A nanobody against a bdelloid DUF753 domain-containing protein

The target was a DUF753 domain-containing protein from Bdelloidea, and the sequence used may be a single domain of it. The binding site combined a leucine-rich helical stretch near the C-terminus with neighboring strands and loops. Every structure and binding effect described here was predicted by computation, and none was measured.

Target sequence: MCLASASAGWCYQCDSRNPRCGMQIDQTIGIDKTPCNGQCYTYLRKNILYRGCSWEHGFMTAQTTFTAVYEKDGLWLFCDTPLCNSNAAPIMDEILLSILNNP

Starting nanobody: QVQLVESGGGLVQAGGSLRLSCVVSGSVDGILLMGWYRQAPGKQRELVAAILPSGRLYYVDSVKGRFTISKDNAKKTVYLQMNSLKPEDTADYFCNLLEYKGNIEQVWGQGTQVTVSS

Folding the sequences together gives this model.
């Protein structure tokens, strides 16, 4: 029954060049998903938001969920439940706005 | 080495409008977001507007409904349209960006002066 001890199981896999894979996924029809034994991620670099499974990029050690990780010239957020990477944009906004207001 | 160049400031009467521009040059890899700050004489620099990663626009309360931030990715330019200007909007306006180059770093332009006369 409980097969996903530290893994998300499934993640959205797309990027924001697809208009349905923007900062928030509202409609799931036609959005790719990937099986994932690691965490789901959302990754912002150069105004493109990427989604996928953390193991795709060598993040083999679990990261604290919804806490900013700065790697590979961008901002990463991770989460541990199925398809949890649908709506990371509000958290990214808050993190970056906090940086702007506290230089 | 990213550089920011602001333009569009000047002297305008209260109720008038100005459009500020910020042109980004150099390498743009690692840019997380861009915004506008202002600093009046004797005051702390304050964030005026920013384009957030969600696409949401941030404005400080004192300019909501009067200022609009936008960008043109092809021209690598960020704009601040300032309408219904008031004397309290008088300040140096600075374009700013956040980038990641091993750490989060801010890059600042030289600023452009906006003076609103009564």
């Amino acid at each position: 029954m409980c097969l996903a001890s530290a893994s998300a199981g499934w993640c959205y896999q797309c990027d924001s060049r697809n208009p349905r894979c923007g900062m928030q996924i509202d409609q799931t029809i036609g959005i790719d998903k990937t099986p994932c034994n690691g965490q789901c991620y959302t990754y912002l670099r150069k105004n493109i938001l990427y989604r996928g499974c953390s193991w795709e990029h060598g993040f083999m050690t679990a990261q604290t969920t919804f806490t900013a990780v700065y790697e590979k010239d961008g901002l990463w957020l991770f989460c541990d439940t199925p398809l949890c990477n649908s709506n990371a944009a509000p958290i990214m906004d808050e993190i970056l706005l906090s940086i702007l207001n506290n230089p | 080495q990213v550089q920011l160049v602001e333009s569009g400031g000047g002297l305008v009467q209260a109720g008038g409008s100005l459009r500020l521009s910020c042109v980004v040059s150099g390498s743009v890899d690692g840019i997380l977001l861009m915004g506008w700050y202002r600093q009046a004489p004797g005051k702390q620099r304050e964030l005026v507007a920013a384009i957030l990663p969600s696409g949401r626009l941030y404005y400080v309360d004192s300019v909501k409904g009067r200022f609009t931030i936008s960008k043109d990715n092809a021209k690598k330019t960020v704009y601040l349209q300032m309408n219904s200007l008031k004397p309290e909007d008088t300040a140096d306006y600075f374009c700013n960006l956040l980038e990641y180059k091993g750490n989060i770093e801010q890059v600042w332009g030289q600023g452009t002066q906006v003076t609103v006369s009564s």

Residues are numbered sequentially along each chain, without an antibody numbering scheme. All substitutions were in the binder, and each mutant was made from the running best and compared with it.

The first mutant combined Ile31 to Trp and Leu33 to Phe in CDR1 with Pro53 to Gln in CDR2. Ile31 had grazed target Lys46 and Asn47, Leu33 had packed against target Leu96 and Leu100, and Pro53 against target Leu44 and Leu96. The set seemed to diminish predicted affinity. No reliable pose emerged, and the loss could not be assigned to any one substitution.

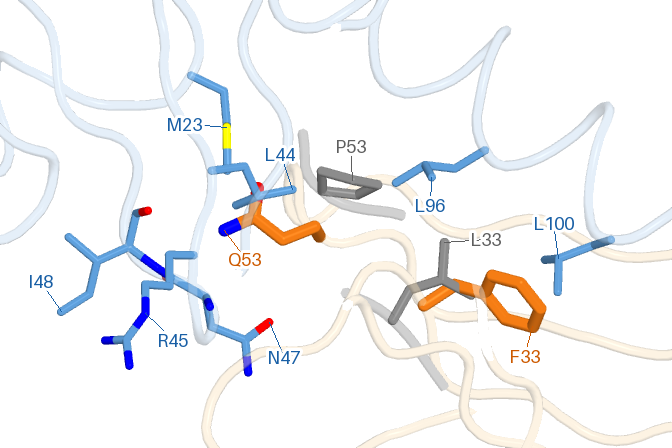
Pro53 to Gln and Leu33 to Phe, laid onto the earlier pose near target Leu44, Leu96 and Leu100, with old side chains gray, new ones orange and target residues blue. The close-ups each come from a single predicted structure, whose polar contacts are dashed; the description keeps to bonds found in a majority of the models.

Ile104 to Leu changed a CDR3 residue that lay against target Tyr70 and Ile99. This variant was expected to bind about as well as the running best, which stayed in place. Leucine kept only Tyr70, and a few contacts elsewhere lapsed, suggesting that reshaping a side chain of the same size offered little.

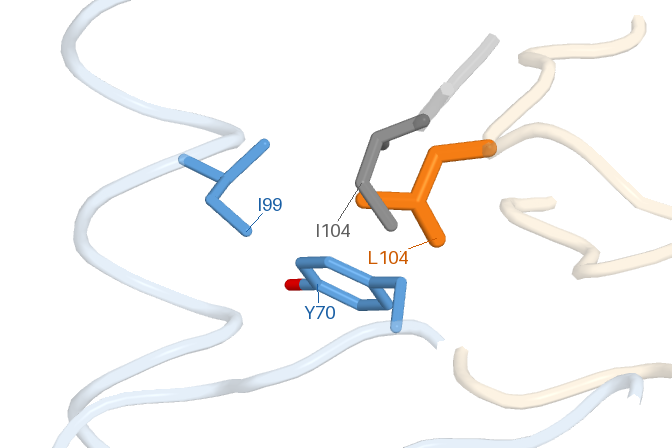
Ile104 to Leu, with target Tyr70 and Ile99.

Pro53 to Lys, at the CDR2 contact with target Leu44 and Leu96, was evaluated next, and the computed call was strongly unfavorable. The complex could not be modelled with confidence. A long, charged side chain probably suited this nonpolar surface poorly, and the loop may have missed proline's rigidity.

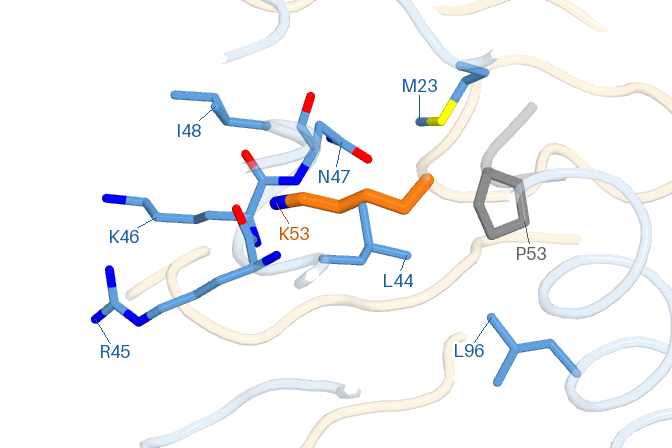
Pro53 to Lys, laid onto the earlier pose near target Met23, Leu44 and Leu96.

Ser54 to Gly removed a CDR2 side chain that touched target Met23 and, along with its own backbone, hydrogen-bonded to target Asp93. The variant's predicted binding underperformed the running best. Its pose was uncertain, but losing the hydroxyl that paired with the aspartate was a plausible cause.

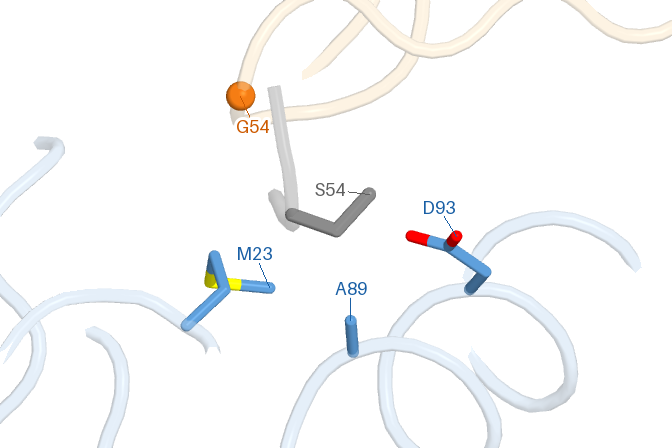
Ser54 to Gly, with target Met23, Ala89 and Asp93.

Ile104 to Trp returned to the residue beside target Tyr70 and Ile99. The prediction classified this mutant as affinity-enhancing, and it became the running best. Tryptophan kept both partners and also reached target Leu96. Its broad ring probably covered more nonpolar surface than isoleucine or leucine could, outweighing a lost hydrogen bond from binder Tyr100 to the backbone of target Tyr70.

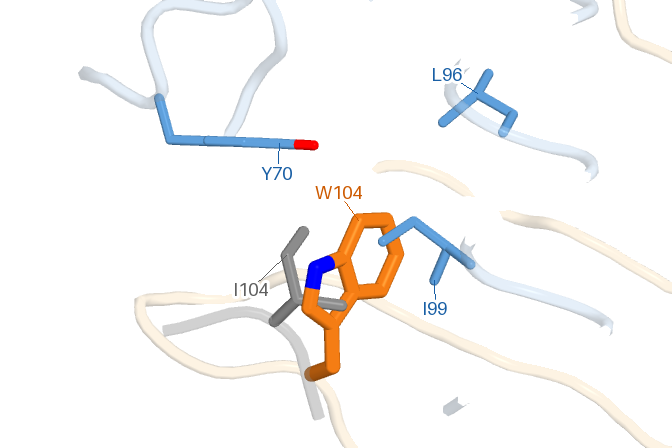
Ile104 to Trp, with target Tyr70, Leu96 and Ile99.

Pro53 to Met replaced a proline that now rested on target Met23, Asp93 and Leu96. It appeared to lower modelled affinity and was not kept. Methionine packed against target Leu44 and Leu96, and its backbone hydrogen-bonded to Asp93. Since even a nonpolar replacement fell short, proline's compact shape or its restraint on the loop probably mattered.

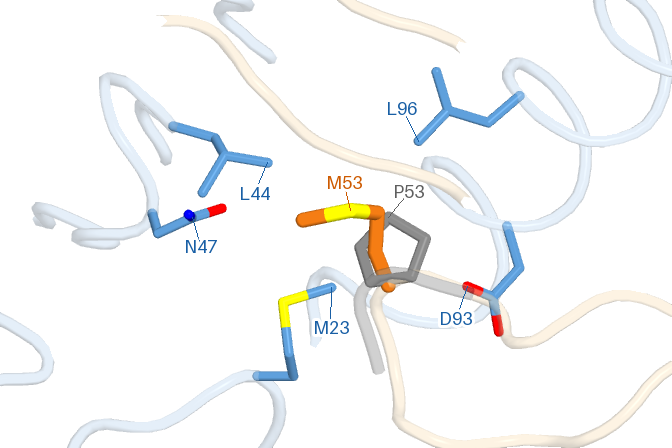
Pro53 to Met, with target Met23, Leu44, Asp93 and Leu96.

Gly30 to Glu added a side chain where CDR1 had only brushed target Lys46. The variant was expected to bind less tightly than the running best. The pose shifted, and the glutamate found no stable partner despite the nearby lysine. The loop may have needed glycine's conformational freedom.

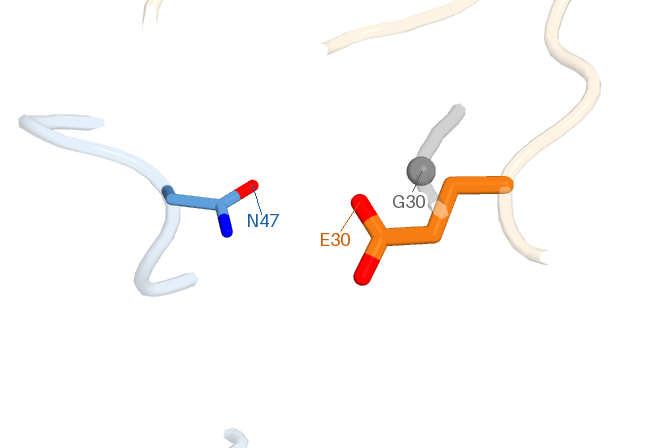
Gly30 to Glu near target Asn47, with the old binder laid onto the new pose.

Leu33 to Phe was then evaluated alone, at the contact with target Leu96 and Leu100. The computed call was favorable, and the substitution was carried forward. Phenylalanine lay against target Met23, Leu44, Asn47 and Leu96, apparently bridging the helix and the surface beside it. Elsewhere, binder Arg56 gained a salt bridge to target Asp93, binder Tyr37 packed on target Leu100, and the backbone of binder Leu98 hydrogen-bonded to target Asn47. The first mutant's loss therefore probably came from its other substitutions, although its background also differed.

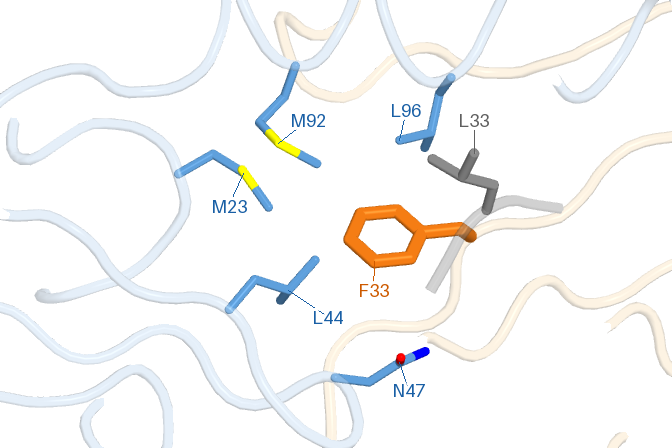
Leu33 to Phe near target Met23, Leu44, Asn47 and Leu96, with the old binder laid onto the new pose.

Leu52 to Ile, Tyr58 to Arg and Tyr100 to Asn came together. In CDR2, Leu52 had touched target Asp93 and Leu97, and Tyr58 had also leaned on Leu97. In CDR3, Tyr100 had packed against target Tyr70 and Gly74 while its backbone bonded to target Lys46 and Asn47. Predicted binding fell far below the running best. No dependable pose was found, and trading both aromatic rings for polar groups may have cost too much packing.

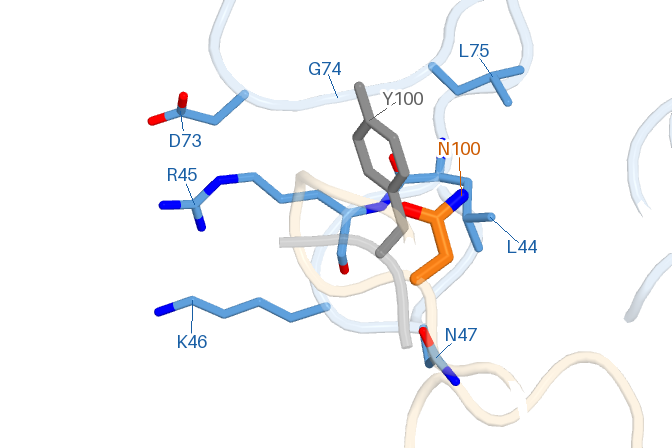
Tyr100 to Asn, laid onto the earlier pose near target Lys46, Asn47, Gly74 and Leu75.

Another mutant joined Ser54 to Thr, Tyr58 to Trp and Tyr100 to Arg, altering the respective contacts with target Asp93, Leu97, and the Tyr70 and Gly74 patch. It was classified as strongly affinity-reducing in the prediction. The binder's placement was again unresolved. Arginine near target Arg45 and Lys46 might have been repelled, but its effect was not isolated.

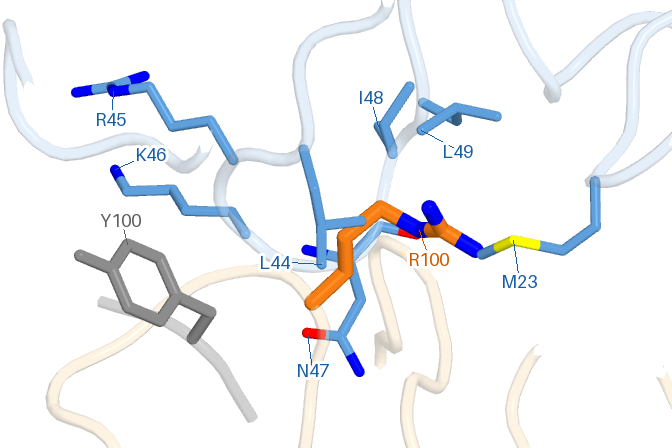
Tyr100 to Arg, laid onto the earlier pose near target Leu44, Arg45, Lys46 and Asn47.

Gly102 to Thr changed a CDR3 residue that barely reached target Asp73. It seemed to diminish predicted affinity sharply. The pose moved, leaving threonine only grazing target Lys46. Some contacts appeared elsewhere, but binder Ile31 lost its packing on target Ser16 and its backbone hydrogen bonds to target Asn47. Glycine may have allowed a CDR3 shape that let both loops sit well.

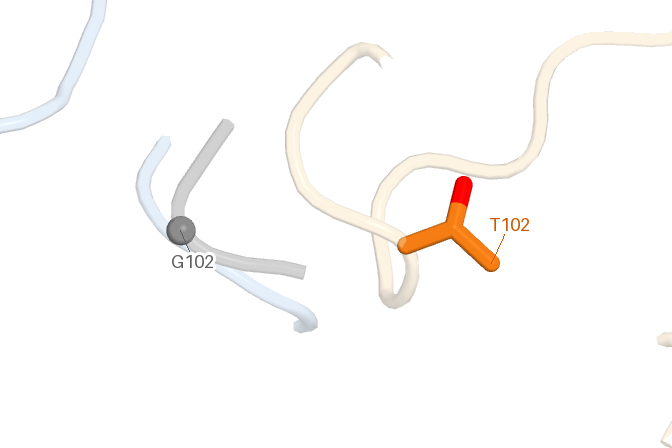
Gly102 to Thr, with the old binder laid onto the new pose and no target residue close enough to draw.

Tyr58 to Ser, Leu98 to Ser and Gly102 to Pro followed as a set. Tyr58 had rested on target Leu97, Leu98 in CDR3 had packed against target Ile99 and Leu100, and Gly102 had skimmed target Asp73. The variant was expected to bind far less tightly than the running best. In a shifted pose, the serines hardly reached the helix, proline met target Tyr70, and binder Ile31 lost the same contacts as before. Reduced nonpolar packing and a stiffer loop could both have contributed.

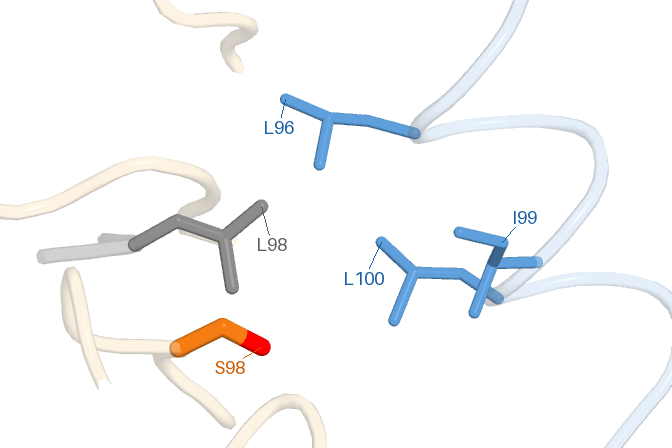
Leu98 to Ser, with target Leu96, Ile99 and Leu100.

Arg56 to Lys was evaluated at the CDR2 salt bridge to target Asp93. The computed call was neutral, and arginine was retained. Lysine made only glancing contact with the aspartate, so the bridge itself probably contributed little.

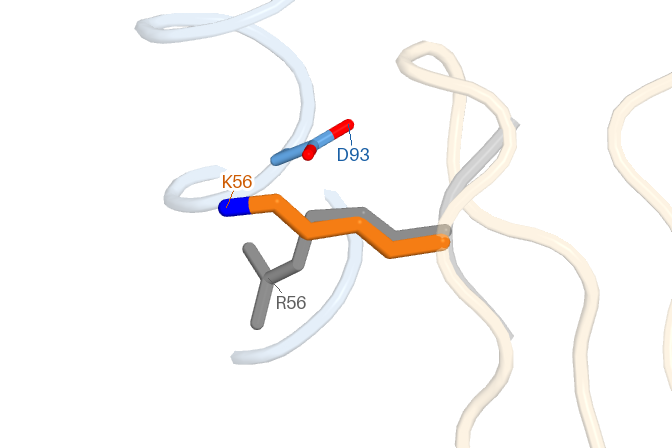
Arg56 to Lys, with target Asp93.

Tyr58 to Glu, Tyr100 to Phe and Lys101 to Thr were also made together. Tyr58 had contacted target Leu97, Tyr100 had lain on target Tyr70 and Gly74, and Lys101 had no steady partner. This variant's predicted binding outperformed the running best, and all three substitutions were carried forward. Glutamate still touched Leu97, and threonine remained without a partner. Phenylalanine preserved the ring and backbone contacts of tyrosine and added target Leu75. Dropping the hydroxyl may have suited that nonpolar patch, though no single substitution could be credited.

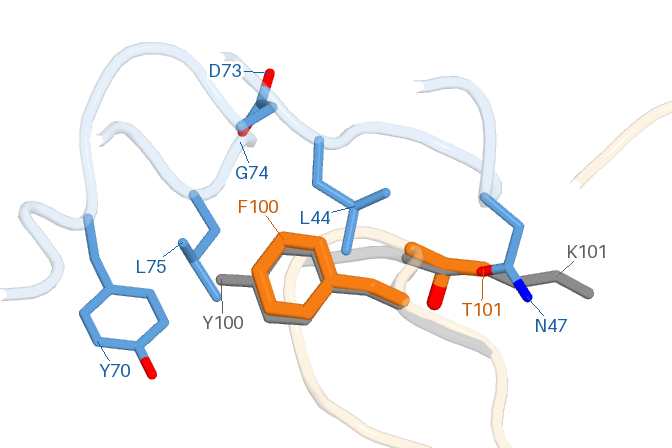
Tyr100 to Phe and Lys101 to Thr, with target Asn47, Tyr70, Gly74 and Leu75.

Glu58 to Leu revisited the contact with target Leu97. The mutant was predicted to be affinity-neutral, so glutamate stayed. Leucine packed against the same residue, suggesting that this position did not depend on a negative charge and gained little from a more hydrophobic side chain.

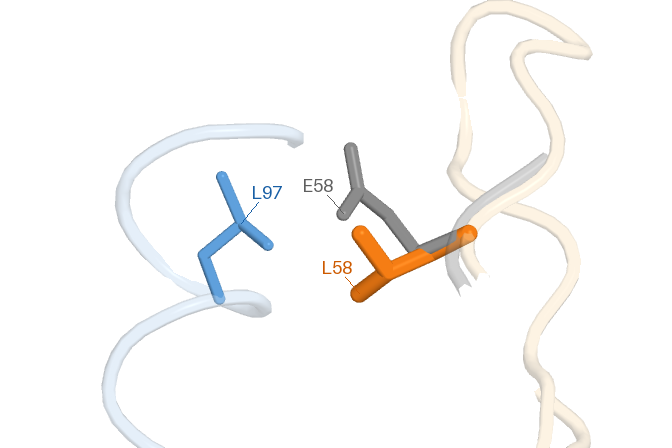
Glu58 to Leu, with target Leu97.

Ile31 to Gln, Ser54 to His and Trp104 to Met formed the next mutant. Ile31 had contacted target Ser16 and Asn47, and Ser54 had bonded to target Asp93. Trp104 by now sat among target Leu44, Leu75, Met92, Ile95, Leu96 and Ile99. The combination appeared to weaken modelled affinity greatly. No credible pose remained to show which of these disruptions mattered most.

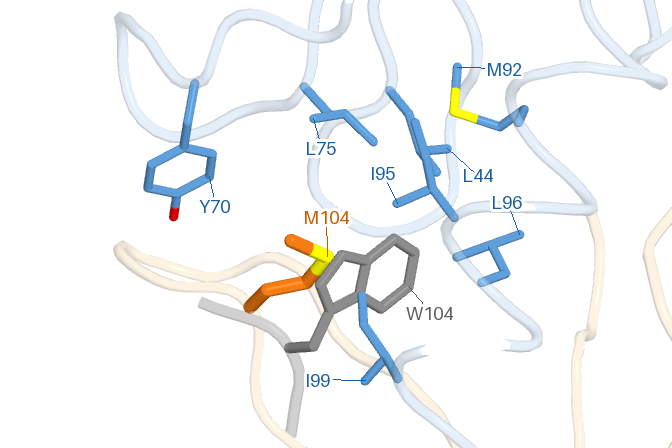
Trp104 to Met, with target Leu44, Leu75, Met92, Ile95, Leu96 and Ile99.

Trp104 to Ile restored the starting residue in that same hydrophobic pocket. The variant was expected to bind less tightly than the running best. Isoleucine reached only target Ile99, and binder Phe100 traded target Tyr70 and Gly74 for Leu44. This supported the inference that the large ring filled the pocket, and perhaps also positioned Phe100.

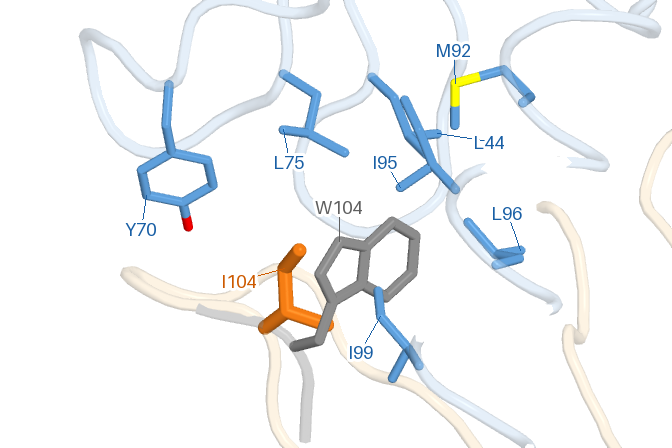
Trp104 to Ile, with target Leu44, Leu75, Met92, Ile95, Leu96 and Ile99.

Gly102 to Thr was evaluated again in the newer background, where glycine still just brushed target Asp73. The computed call was unfavorable. Threonine did no more than brush Asp73 itself. CDR3 gained backbone hydrogen bonds to target Lys46 and Asn47, but binder Ile31 once more lost Ser16 and Asn47, which pointed to an indirect cost of replacing this glycine.

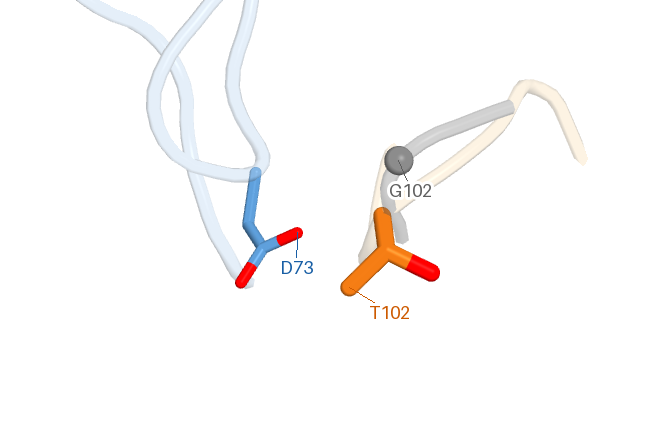
Gly102 to Thr, with target Asp73.

Phe33 to Met replaced the ring lying against target Met23, Leu44, Asn47 and Leu96. Its predicted binding fell short of the running best. Methionine held only Leu96, and the backbone of binder Phe100 lost its hydrogen bond to Asn47. Like leucine, it apparently could not span the surface that a flat ring covered.

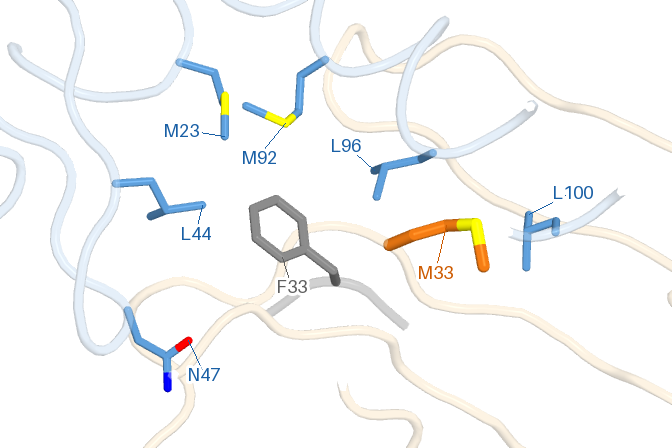
Phe33 to Met, with target Met23, Leu44, Asn47 and Leu96.

The best design overall carried Leu33 to Phe, Tyr58 to Glu, Tyr100 to Phe, Lys101 to Thr and Ile104 to Trp. It was predicted to bind far better than the start, although its modelled interface was only moderately confident.

Final nanobody: QVQLVESGGGLVQAGGSLRLSCVVSGSVDGILFMGWYRQAPGKQRELVAAILPSGRLEYVDSVKGRFTISKDNAKKTVYLQMNSLKPEDTADYFCNLLEFTGNWEQVWGQGTQVTVSS

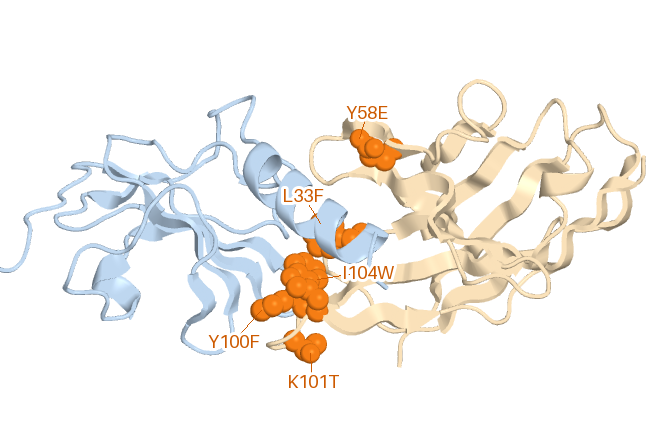
The whole final complex, with the target pale blue, the binder pale orange and side chains that differ from the start as orange spheres.

The predictions favored large aromatic side chains on this target's hydrophobic surface. The clearest cases were binder Trp104, in the pocket between the helix and target Leu44 and Leu75, and binder Phe33, reaching from target Leu96 to Met23 and Leu44. Phenylalanine at binder position 100 suited target Tyr70, Gly74 and Leu75, though it was only tested alongside other changes. Binder Leu98 and framework residues Tyr37 and Leu47 gathered around target Leu100. The main polar contacts ran from binder Ser54 to target Asp93, and from the CDR1 and CDR3 backbones to target Lys46 and Asn47.

The predictions also favored keeping binder Pro53, Ser54, Gly30 and Gly102, while tolerating lysine at position 56 and either glutamate or leucine at 58. They disfavored smaller aliphatic side chains at 33 and 104, longer ones at 53 and, less certainly, polar replacements at 98 and 100.